Mutating a nanobody against a bacterial alpha/beta hydrolase

Target, a bacterial alpha/beta hydrolase or one domain of it: MNGGSIPYLSNITIPTLDLYGTEDIDPVLTTVNQRQAASSHNTRYSQKQIKGDHFFNDQNELLTQTVGDWLK

Starting nanobody: QVQLQESGGGLVQPGGSLRLSCAASGLTSSNVLMGWFRQAPGKEREFVAMILWSSGSTDYADSVKGRFTISRDNGKNTVYLQMDSLKPEDTAVYYCAALPLRRGSLILTVDGYSWGQGTQVTVSS

Modelled complex:
Amino acid sequence: MNGGSIPYLSNITIPTLDLYGTEDIDPVLTTVNQRQAASSHNTRYSQKQIKGDHFFNDQNELLTQTVGDWLK
Amino acid sequence: QVQLQESGGGLVQPGGSLRLSCAASGLTSSNVLMGWFRQAPGKEREFVAMILWSSGSTDYADSVKGRFTISRDNGKNTVYLQMDSLKPEDTAVYYCAALPLRRGSLILTVDGYSWGQGTQVTVSS
Repeated sequence: MNGGSIPYLSNITIPTLDLYGTEDIDPVLTTVNQRQAASSHNTRYSQKQIKGDHFFNDQNELLTQTVGDWLK
Repeated sequence: QVQLQESGGGLVQPGGSLRLSCAASGLTSSNVLMGWFRQAPGKEREFVAMILWSSGSTDYADSVKGRFTISRDNGKNTVYLQMDSLKPEDTAVYYCAALPLRRGSLILTVDGYSWGQGTQVTVSS
């Protein structure tokens, strides 16, 4: 799943937020460093971990504020 | 495709109020961040407010906190921006925006937004 995003990330330079949860699924958690490395060319890439599962259940305010902070 | 139509802009005196509306069509999921951005002449488009459609959770730019309120009407697929205590520096074209959130991965990019055509707000004595 998120290992499939690595070719995409390596080819973009637009502002990008890679947001994942502390209780995310294994394909997300095991590829954190690979996604960061694939994005090393993109100075507008941000990778951020927040509390939550893969769908951010029960974290609606934190999700919204995190995206809002990225947009500011 | 998602289509957004803004309305409610106009000319208002400082201290006045306006309510903007954004009617959305083509939304296939409630997993979407809806929001307002604005652009003054010669400046970059800037974030104003956003609402997570599914929950109603909100966030605001610091410059508008306490004066602007974003809200939604689930039955009409419409987002509102209530703007109170307007100042001349609020003068801008206001754009409605939609950012679909993908299930399974939250890689967000700026080209993922859908935009409305904009509505002019002018605050002038």

Residues are numbered sequentially along each chain, without an antibody numbering scheme. At the start, the binder's CDR3 loop runs along the target's Pro15 to Leu19, pairing backbone to backbone. CDR1, CDR2 and nearby framework residues cover the target's helical stretch from Asn60 to Leu71 and the terminal Lys72.

All structures and binding effects here are computed, and experiments might show something different. Each step mutates the best design so far and is compared with it; only predicted improvements carry forward.

Step 1. Q: How would you characterise the impact of p.Gly104Asp + p.Val110Asp on the bound state? A: Its predicted stability is essentially unaltered. In CDR3, Asp104 loses glycine's backbone hydrogen bond to target His54, but binder Arg103 gains one. Asp110 keeps its backbone bond to target Pro15 while losing contact with Ile14. The surviving backbone links may explain the tolerance.

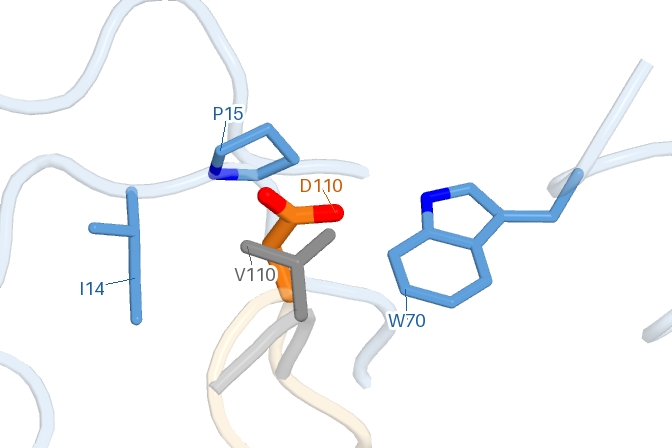
p.Val110Asp beside target Ile14, Pro15 and Trp70, with the old side chain gray, the new one orange and target residues blue. Each close-up shows one of several predicted models, with close polar atoms joined by dashes; only those that persist from model to model count as bonds in the text.

Step 2. Q: What is the binding consequence of p.Ser54Ile + p.Leu106Lys + p.Val110Ile? A: Improvement, according to the prediction. Lys106 preserves leucine's contacts with target Leu19 and Phe56 and adds a hydrogen bond to the His54 backbone. Lysine's long hydrocarbon stem and polar tip plausibly suit both jobs. Ile54 in CDR2 grazes target Asn60, and Ile110 holds Pro15 but not Ile14. All three carry forward, their separate contributions unknown.

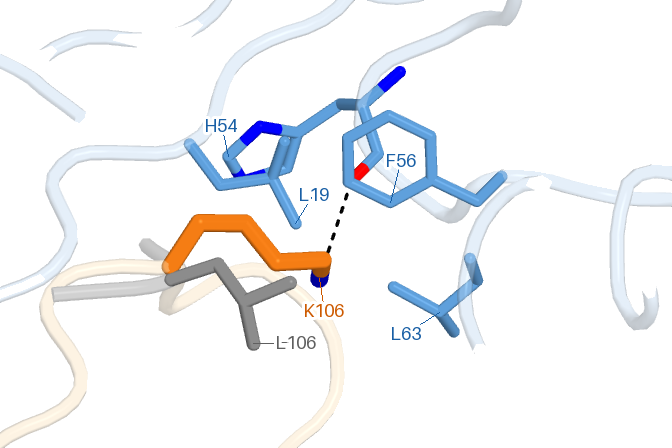
p.Leu106Lys among target Leu19, His54, Phe56 and Leu63.

Step 3. Q: What is your call on p.Gly104Arg + p.Thr109Tyr: keep, cut or indifferent? A: Keep; predicted binding improves. Tyr109 lies against target Leu9 and Thr16, where threonine met Tyr8, Ile14 and Thr16. Its ring may cover this largely nonpolar patch better. Arg104 loses the backbone bond to target His54 and finds no lasting partner, so the contacts only partly explain the gain. Both carry forward.

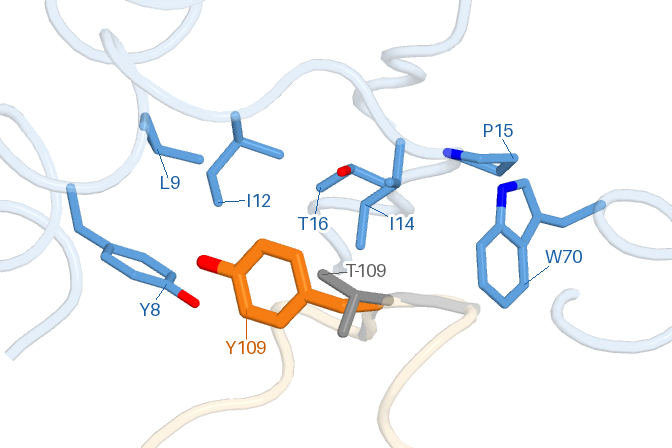
p.Thr109Tyr near target Tyr8, Leu9, Ile14 and Thr16.

Step 4. Q: Would p.Asp59Ser + p.Leu108Ile make a stronger or a weaker candidate? A: Much weaker, the prediction suggests. Ser59 in CDR2 touches target Thr64 but gives up aspartate's salt bridge to Lys72. Ile108 actually gains contact, pairing with target Leu17 and meeting Val67 and Trp70, whereas leucine only brushes Leu17 in the current model. The lost charge pair is therefore the likelier cause.

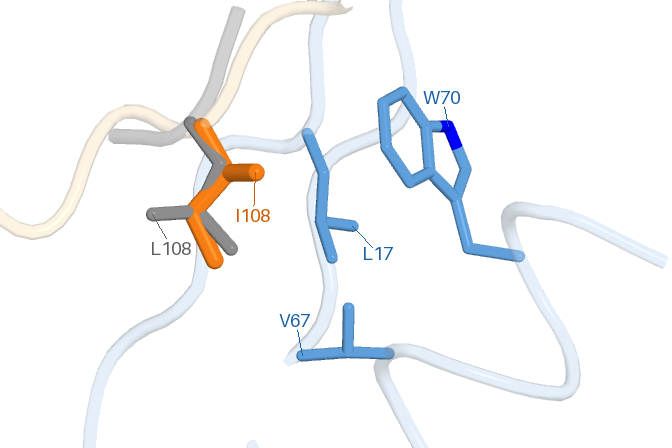
p.Leu108Ile with target Leu17, Val67 and Trp70.

Step 5. Q: Would the nanobody bind better or worse after p.Ser57Arg + p.Arg103Leu + p.Ile107Leu? A: Far worse, by prediction, with no reliable placement on the target. Beforehand, Ser57 in CDR2 meets target Glu61 and Thr64, Arg103 skims His54 and Phe55, and Ile107 touches Asn2 and Arg35. Arginine might be too bulky at 57, but no mutation can be singled out.

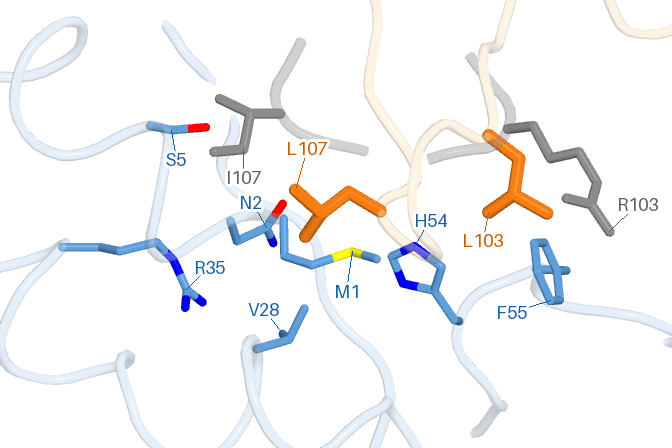
p.Ile107Leu + p.Arg103Leu, with the variant laid onto the earlier pose, near target Asn2, Arg35, His54 and Phe55.

Step 6. Q: How does p.Met34Thr affect the bound state? A: It is practically unaltered in the model. Neither side chain at this CDR1 position has a lasting target contact, which probably explains the indifference. Elsewhere, binder Tyr113 picks up target Pro15 without evident benefit.

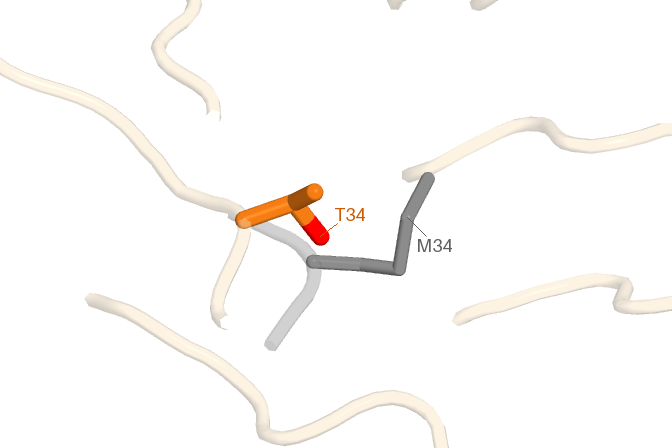
p.Met34Thr, with no target residue close enough to draw.

Step 7. Q: What verdict describes the effect of p.Arg104Lys + p.Leu108Pro + p.Ile110Val on binding? A: Decline, and the predicted drop is large. Position 104 stays out of contact. Pro108 meets target Val28 instead of Leu17, and Val110 leaves Trp70 to bond with the Leu17 backbone, suggesting that the loop has slid. Proline lacks the amide hydrogen used in strand pairing, making it a plausible cause.

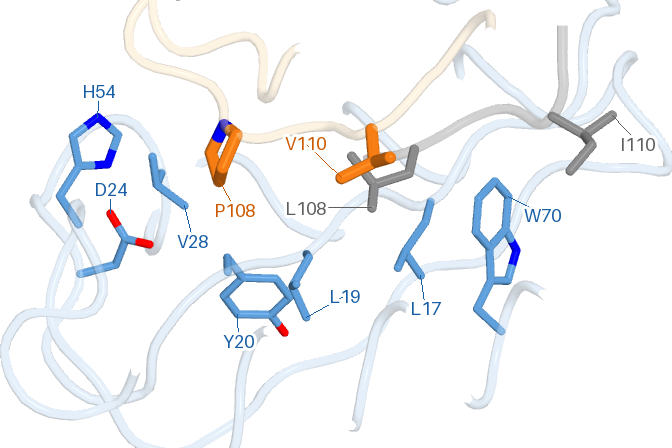
p.Leu108Pro + p.Ile110Val, with the old binder laid onto the new pose, near target Leu17, Val28 and Trp70.

Step 8. Q: Keep, cut or indifferent for p.Ser57Ile + p.Arg104Tyr? A: Cut; predicted binding worsens. Ile57 adds target Asn60 to serine's Glu61 and Thr64 contacts, and Tyr104 regains a backbone bond to His54, while binder Phe47 loses target Gly68. These changes do not clearly explain the decline, though a branched hydrocarbon may suit the polar surface facing 57 poorly.

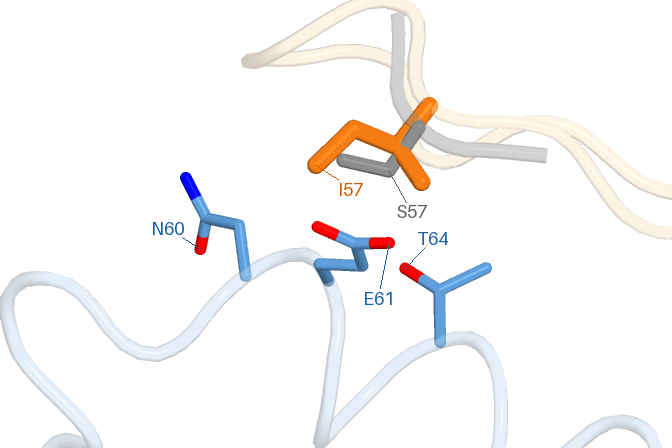
p.Ser57Ile against target Asn60, Glu61 and Thr64.

Step 9. Q: Is the p.Leu33Ile variant a stronger or a weaker candidate? A: Neither; it seems equivalent in the prediction. Both isomers rest against target Val67, so this CDR1 position apparently accepts either hydrophobic shape. Binder Ile107 gains target Val28, while binder Phe47 and Ser57 lose target Gly68 and Glu61 respectively, with no net effect.

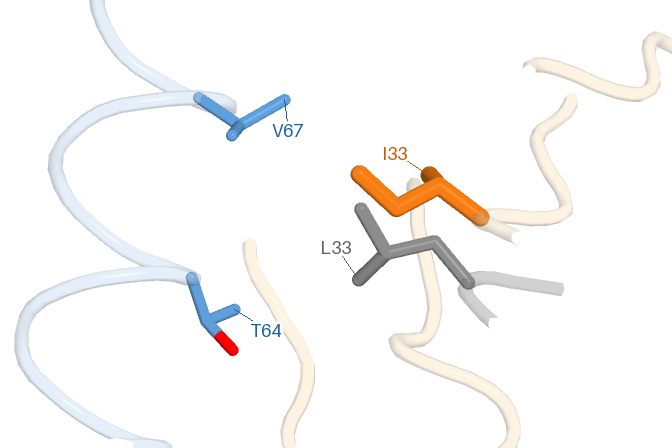
p.Leu33Ile beside target Thr64 and Val67.

Step 10. Q: Is binding better or worse after p.Leu52Phe + p.Tyr109Trp + p.Ile110Val? A: Much worse, the model indicates. Phe52 in CDR2 keeps leucine's contact with target Asn60, and Trp109 adds Asp18 to tyrosine's Leu9 and Thr16. Val110 stays on target Trp70 and bonds to the Leu17 backbone, as in step 7. Valine is also the starting residue, so the larger rings may be what unsettles the fit.

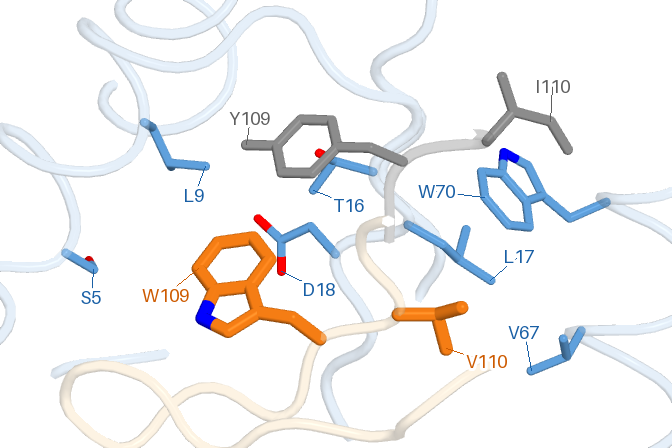
p.Tyr109Trp + p.Ile110Val, with the old binder laid onto the new pose, near target Leu9, Thr16, Leu17, Asp18 and Trp70.

Step 11. Q: How would you characterise the impact of p.Arg103Leu on the bound state? A: It is predicted to be destabilised. Both side chains only skim target His54 and Phe55, so the contacts give no reason. Arginine's charge or reach may matter. This isolated mutation could account for part of the loss in step 5.

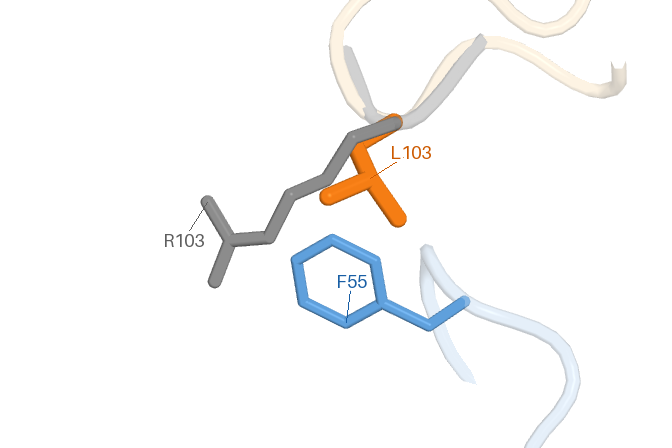
p.Arg103Leu next to target Phe55.

Step 12. Q: What does p.Met50Trp + p.Ile107Leu + p.Leu108Phe do to binding? A: Decline; the predicted loss is severe, and the model cannot settle on a bound arrangement. Beforehand, Met50 in CDR2 rests on target Val67 and Leu71, Ile107 on Asn2 and Arg35, and Leu108 lightly on Leu17. Large rings at 50 and 108 may overcrowd the interface, though neither is tested alone.

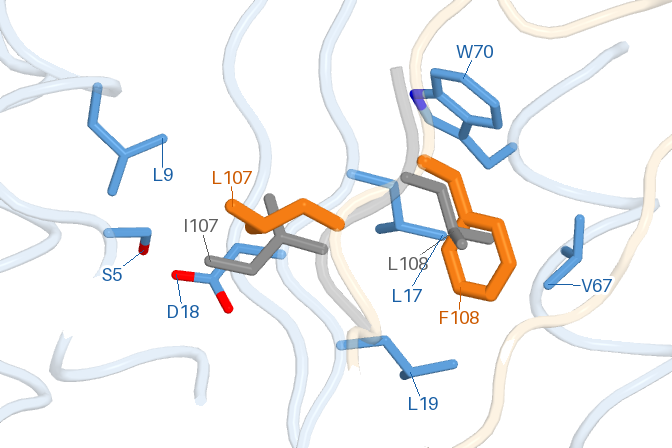
p.Leu108Phe + p.Ile107Leu near target Leu9, Leu17, Asp18, Val67 and Trp70.

Step 13. Q: What is your call on p.Tyr113Leu: keep, cut or indifferent? A: Keep; computed binding improves. In CDR3, tyrosine presses against target Leu71, which leucine scarcely reaches. Meanwhile, binder Asp59 gains target Gln65 and binder Tyr109 gains target Ile14. The smaller side chain may let the rest of the interface settle. This becomes the best design so far.

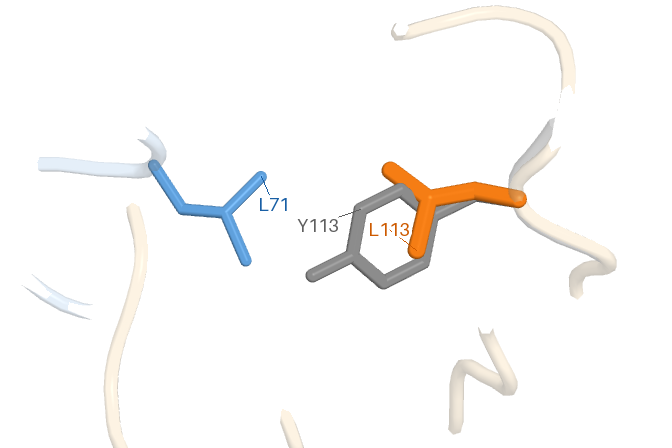
p.Tyr113Leu beside target Leu71.

Step 14. Q: Would p.Ile107His + p.Tyr109Glu give a stronger or a weaker candidate? A: Far weaker, it seems from the model. His107 keeps target Leu9 and Asp18 but trades Asn2 for Thr16. Glu109 hydrogen-bonds to target Tyr8 yet loses tyrosine's current contacts with Ile12 and Thr16. Binder Lys106 also loses its packing against target Leu19 and Phe56, and binder Arg104 its recovered bond to His54. These more polar replacements probably suit the hydrophobic patch poorly.

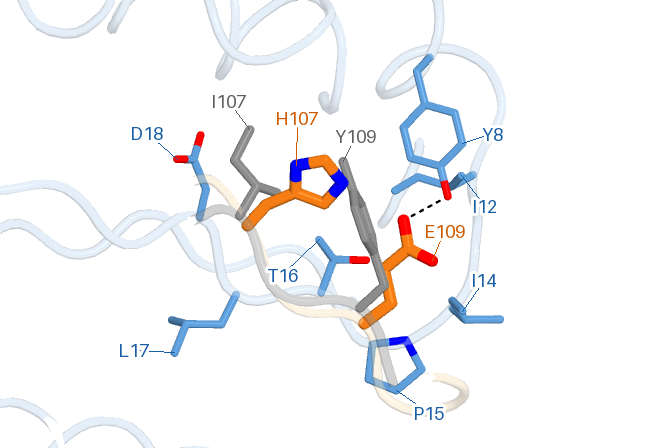
p.Tyr109Glu + p.Ile107His near target Tyr8, Ile12, Ile14, Thr16 and Asp18.

Step 15. Q: Would the nanobody bind better or worse after p.Ser55Asp + p.Asp59Gly? A: Far worse, in the prediction. Asp55 in CDR2 adds a hydrogen bond to serine's contact with target Asn60. Gly59 forfeits the salt bridge to target Lys72, and binder Tyr60 loses its backbone bond to that lysine. Together with step 4, this suggests that the bridge outweighs any repulsion between binder Asp59 and target Asp69.

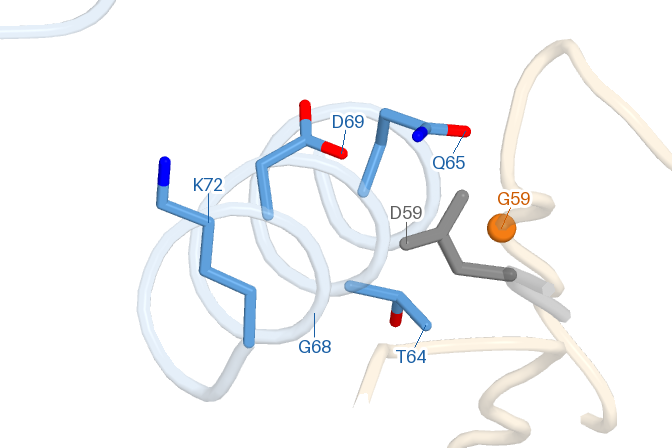
p.Asp59Gly near target Thr64, Gln65, Asp69 and Lys72.

Step 16. Q: How does p.Ser57Lys + p.Lys106Gln + p.Ile110Leu affect the bound state? A: The model has it destabilised. Lys57 drops serine's contacts with target Asn60, Glu61 and Thr64, forming no salt bridge with the glutamate. Gln106 keeps the backbone pairing with target Leu19 but loses the packing there and on Phe56, plus the His54 bond. Leu110 holds target Pro15 as before, so the first two mutations look more responsible.

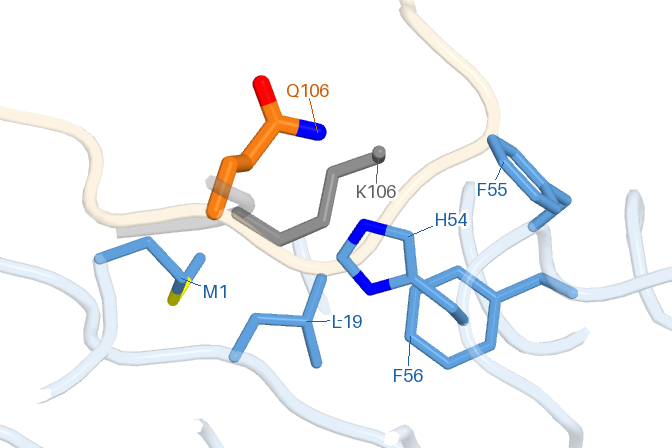
p.Lys106Gln near target Leu19, His54 and Phe56.

Step 17. Q: What is the binding consequence of p.Ser55Gly + p.Ser57Asp + p.Arg104Leu? A: Decline, the prediction says. Gly55 loosens its contact with target Asn60, while Leu104 retains the backbone bond to His54. Asp57 keeps serine's contacts and adds a hydrogen bond to the backbone of target Glu61. Placing an acid beside that glutamate may cost more than the bond returns.

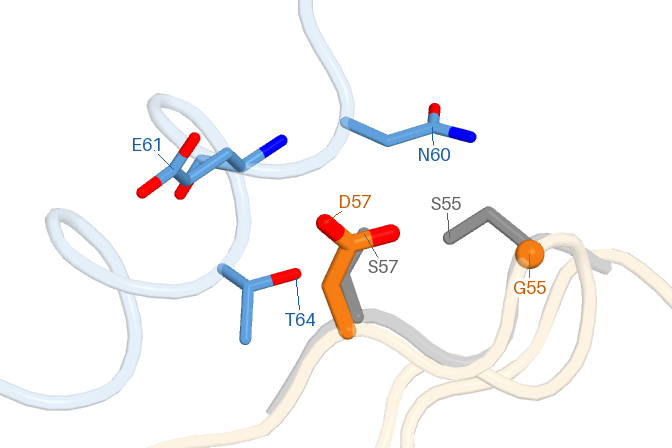
p.Ser57Asp + p.Ser55Gly against target Asn60, Glu61 and Thr64.

Step 18. Q: Keep, cut or indifferent for p.Ser57Asn + p.Asp59Trp + p.Tyr109Phe? A: Cut; predicted binding worsens sharply, and the nanobody shifts. Trp59 abandons target Lys72 for Asn60, Glu61 and Thr64, which Asn57 largely vacates. Phe109 keeps target Tyr8 but exchanges Ile12, Ile14 and Thr16 for Ser5, Leu9 and Asp18. Binder Phe47 loses target Gly68 and Leu71. Losing the salt bridge again probably contributes.

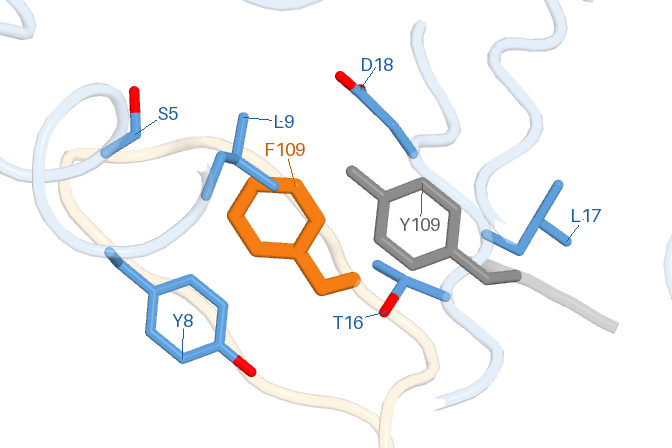
p.Tyr109Phe, with the old binder laid onto the new pose, near target Ser5, Tyr8, Leu9, Thr16 and Asp18.

The best design overall comes from step 13 and carries p.Ser54Ile + p.Gly104Arg + p.Leu106Lys + p.Thr109Tyr + p.Val110Ile + p.Tyr113Leu. Its interface is confidently modelled, and it is predicted to bind far better than the start.

Final nanobody: QVQLQESGGGLVQPGGSLRLSCAASGLTSSNVLMGWFRQAPGKEREFVAMILWISGSTDYADSVKGRFTISRDNGKNTVYLQMDSLKPEDTAVYYCAALPLRRRSKILYIDGLSWGQGTQVTVSS

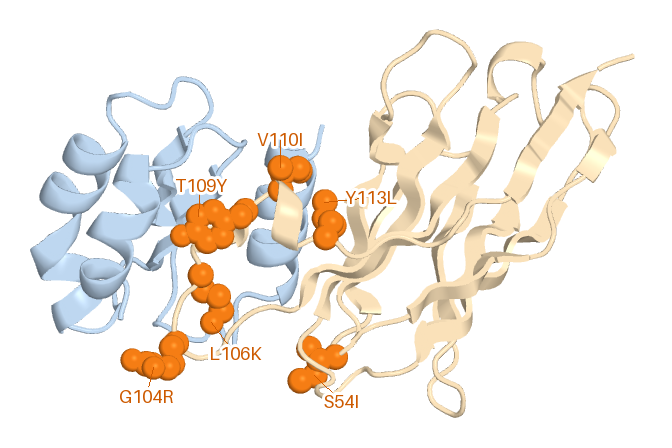
The final complex, with the target pale blue, the binder pale orange and side chains that differ from the start as orange spheres.

What does this target want? The predictions favor a CDR3 whose backbone at 106, 108 and 110 pairs with target Leu19, Leu17 and Pro15. They favor Lys106 reaching target Phe56 and His54, hydrophobic Ile107 and Leu108 against target Leu9 and Trp70 respectively, and Tyr109 over target Tyr8 and Ile14. Binder Arg103 is preferred to leucine, and Leu113 to tyrosine. Along the target's helix, they favor hydrophobic cover of Val67 and Leu71 from binder Leu33, Phe37, Phe47 and Met50, a small, neutral Ser57, and an acidic Asp59 facing target Lys72.

The predictions disfavor removing that salt bridge, enlarging or charging binder position 57, putting proline at 108, adding large rings at 50 or 108, and replacing Ile107 or Tyr109. These warnings come from combined mutations, so each remains an inference.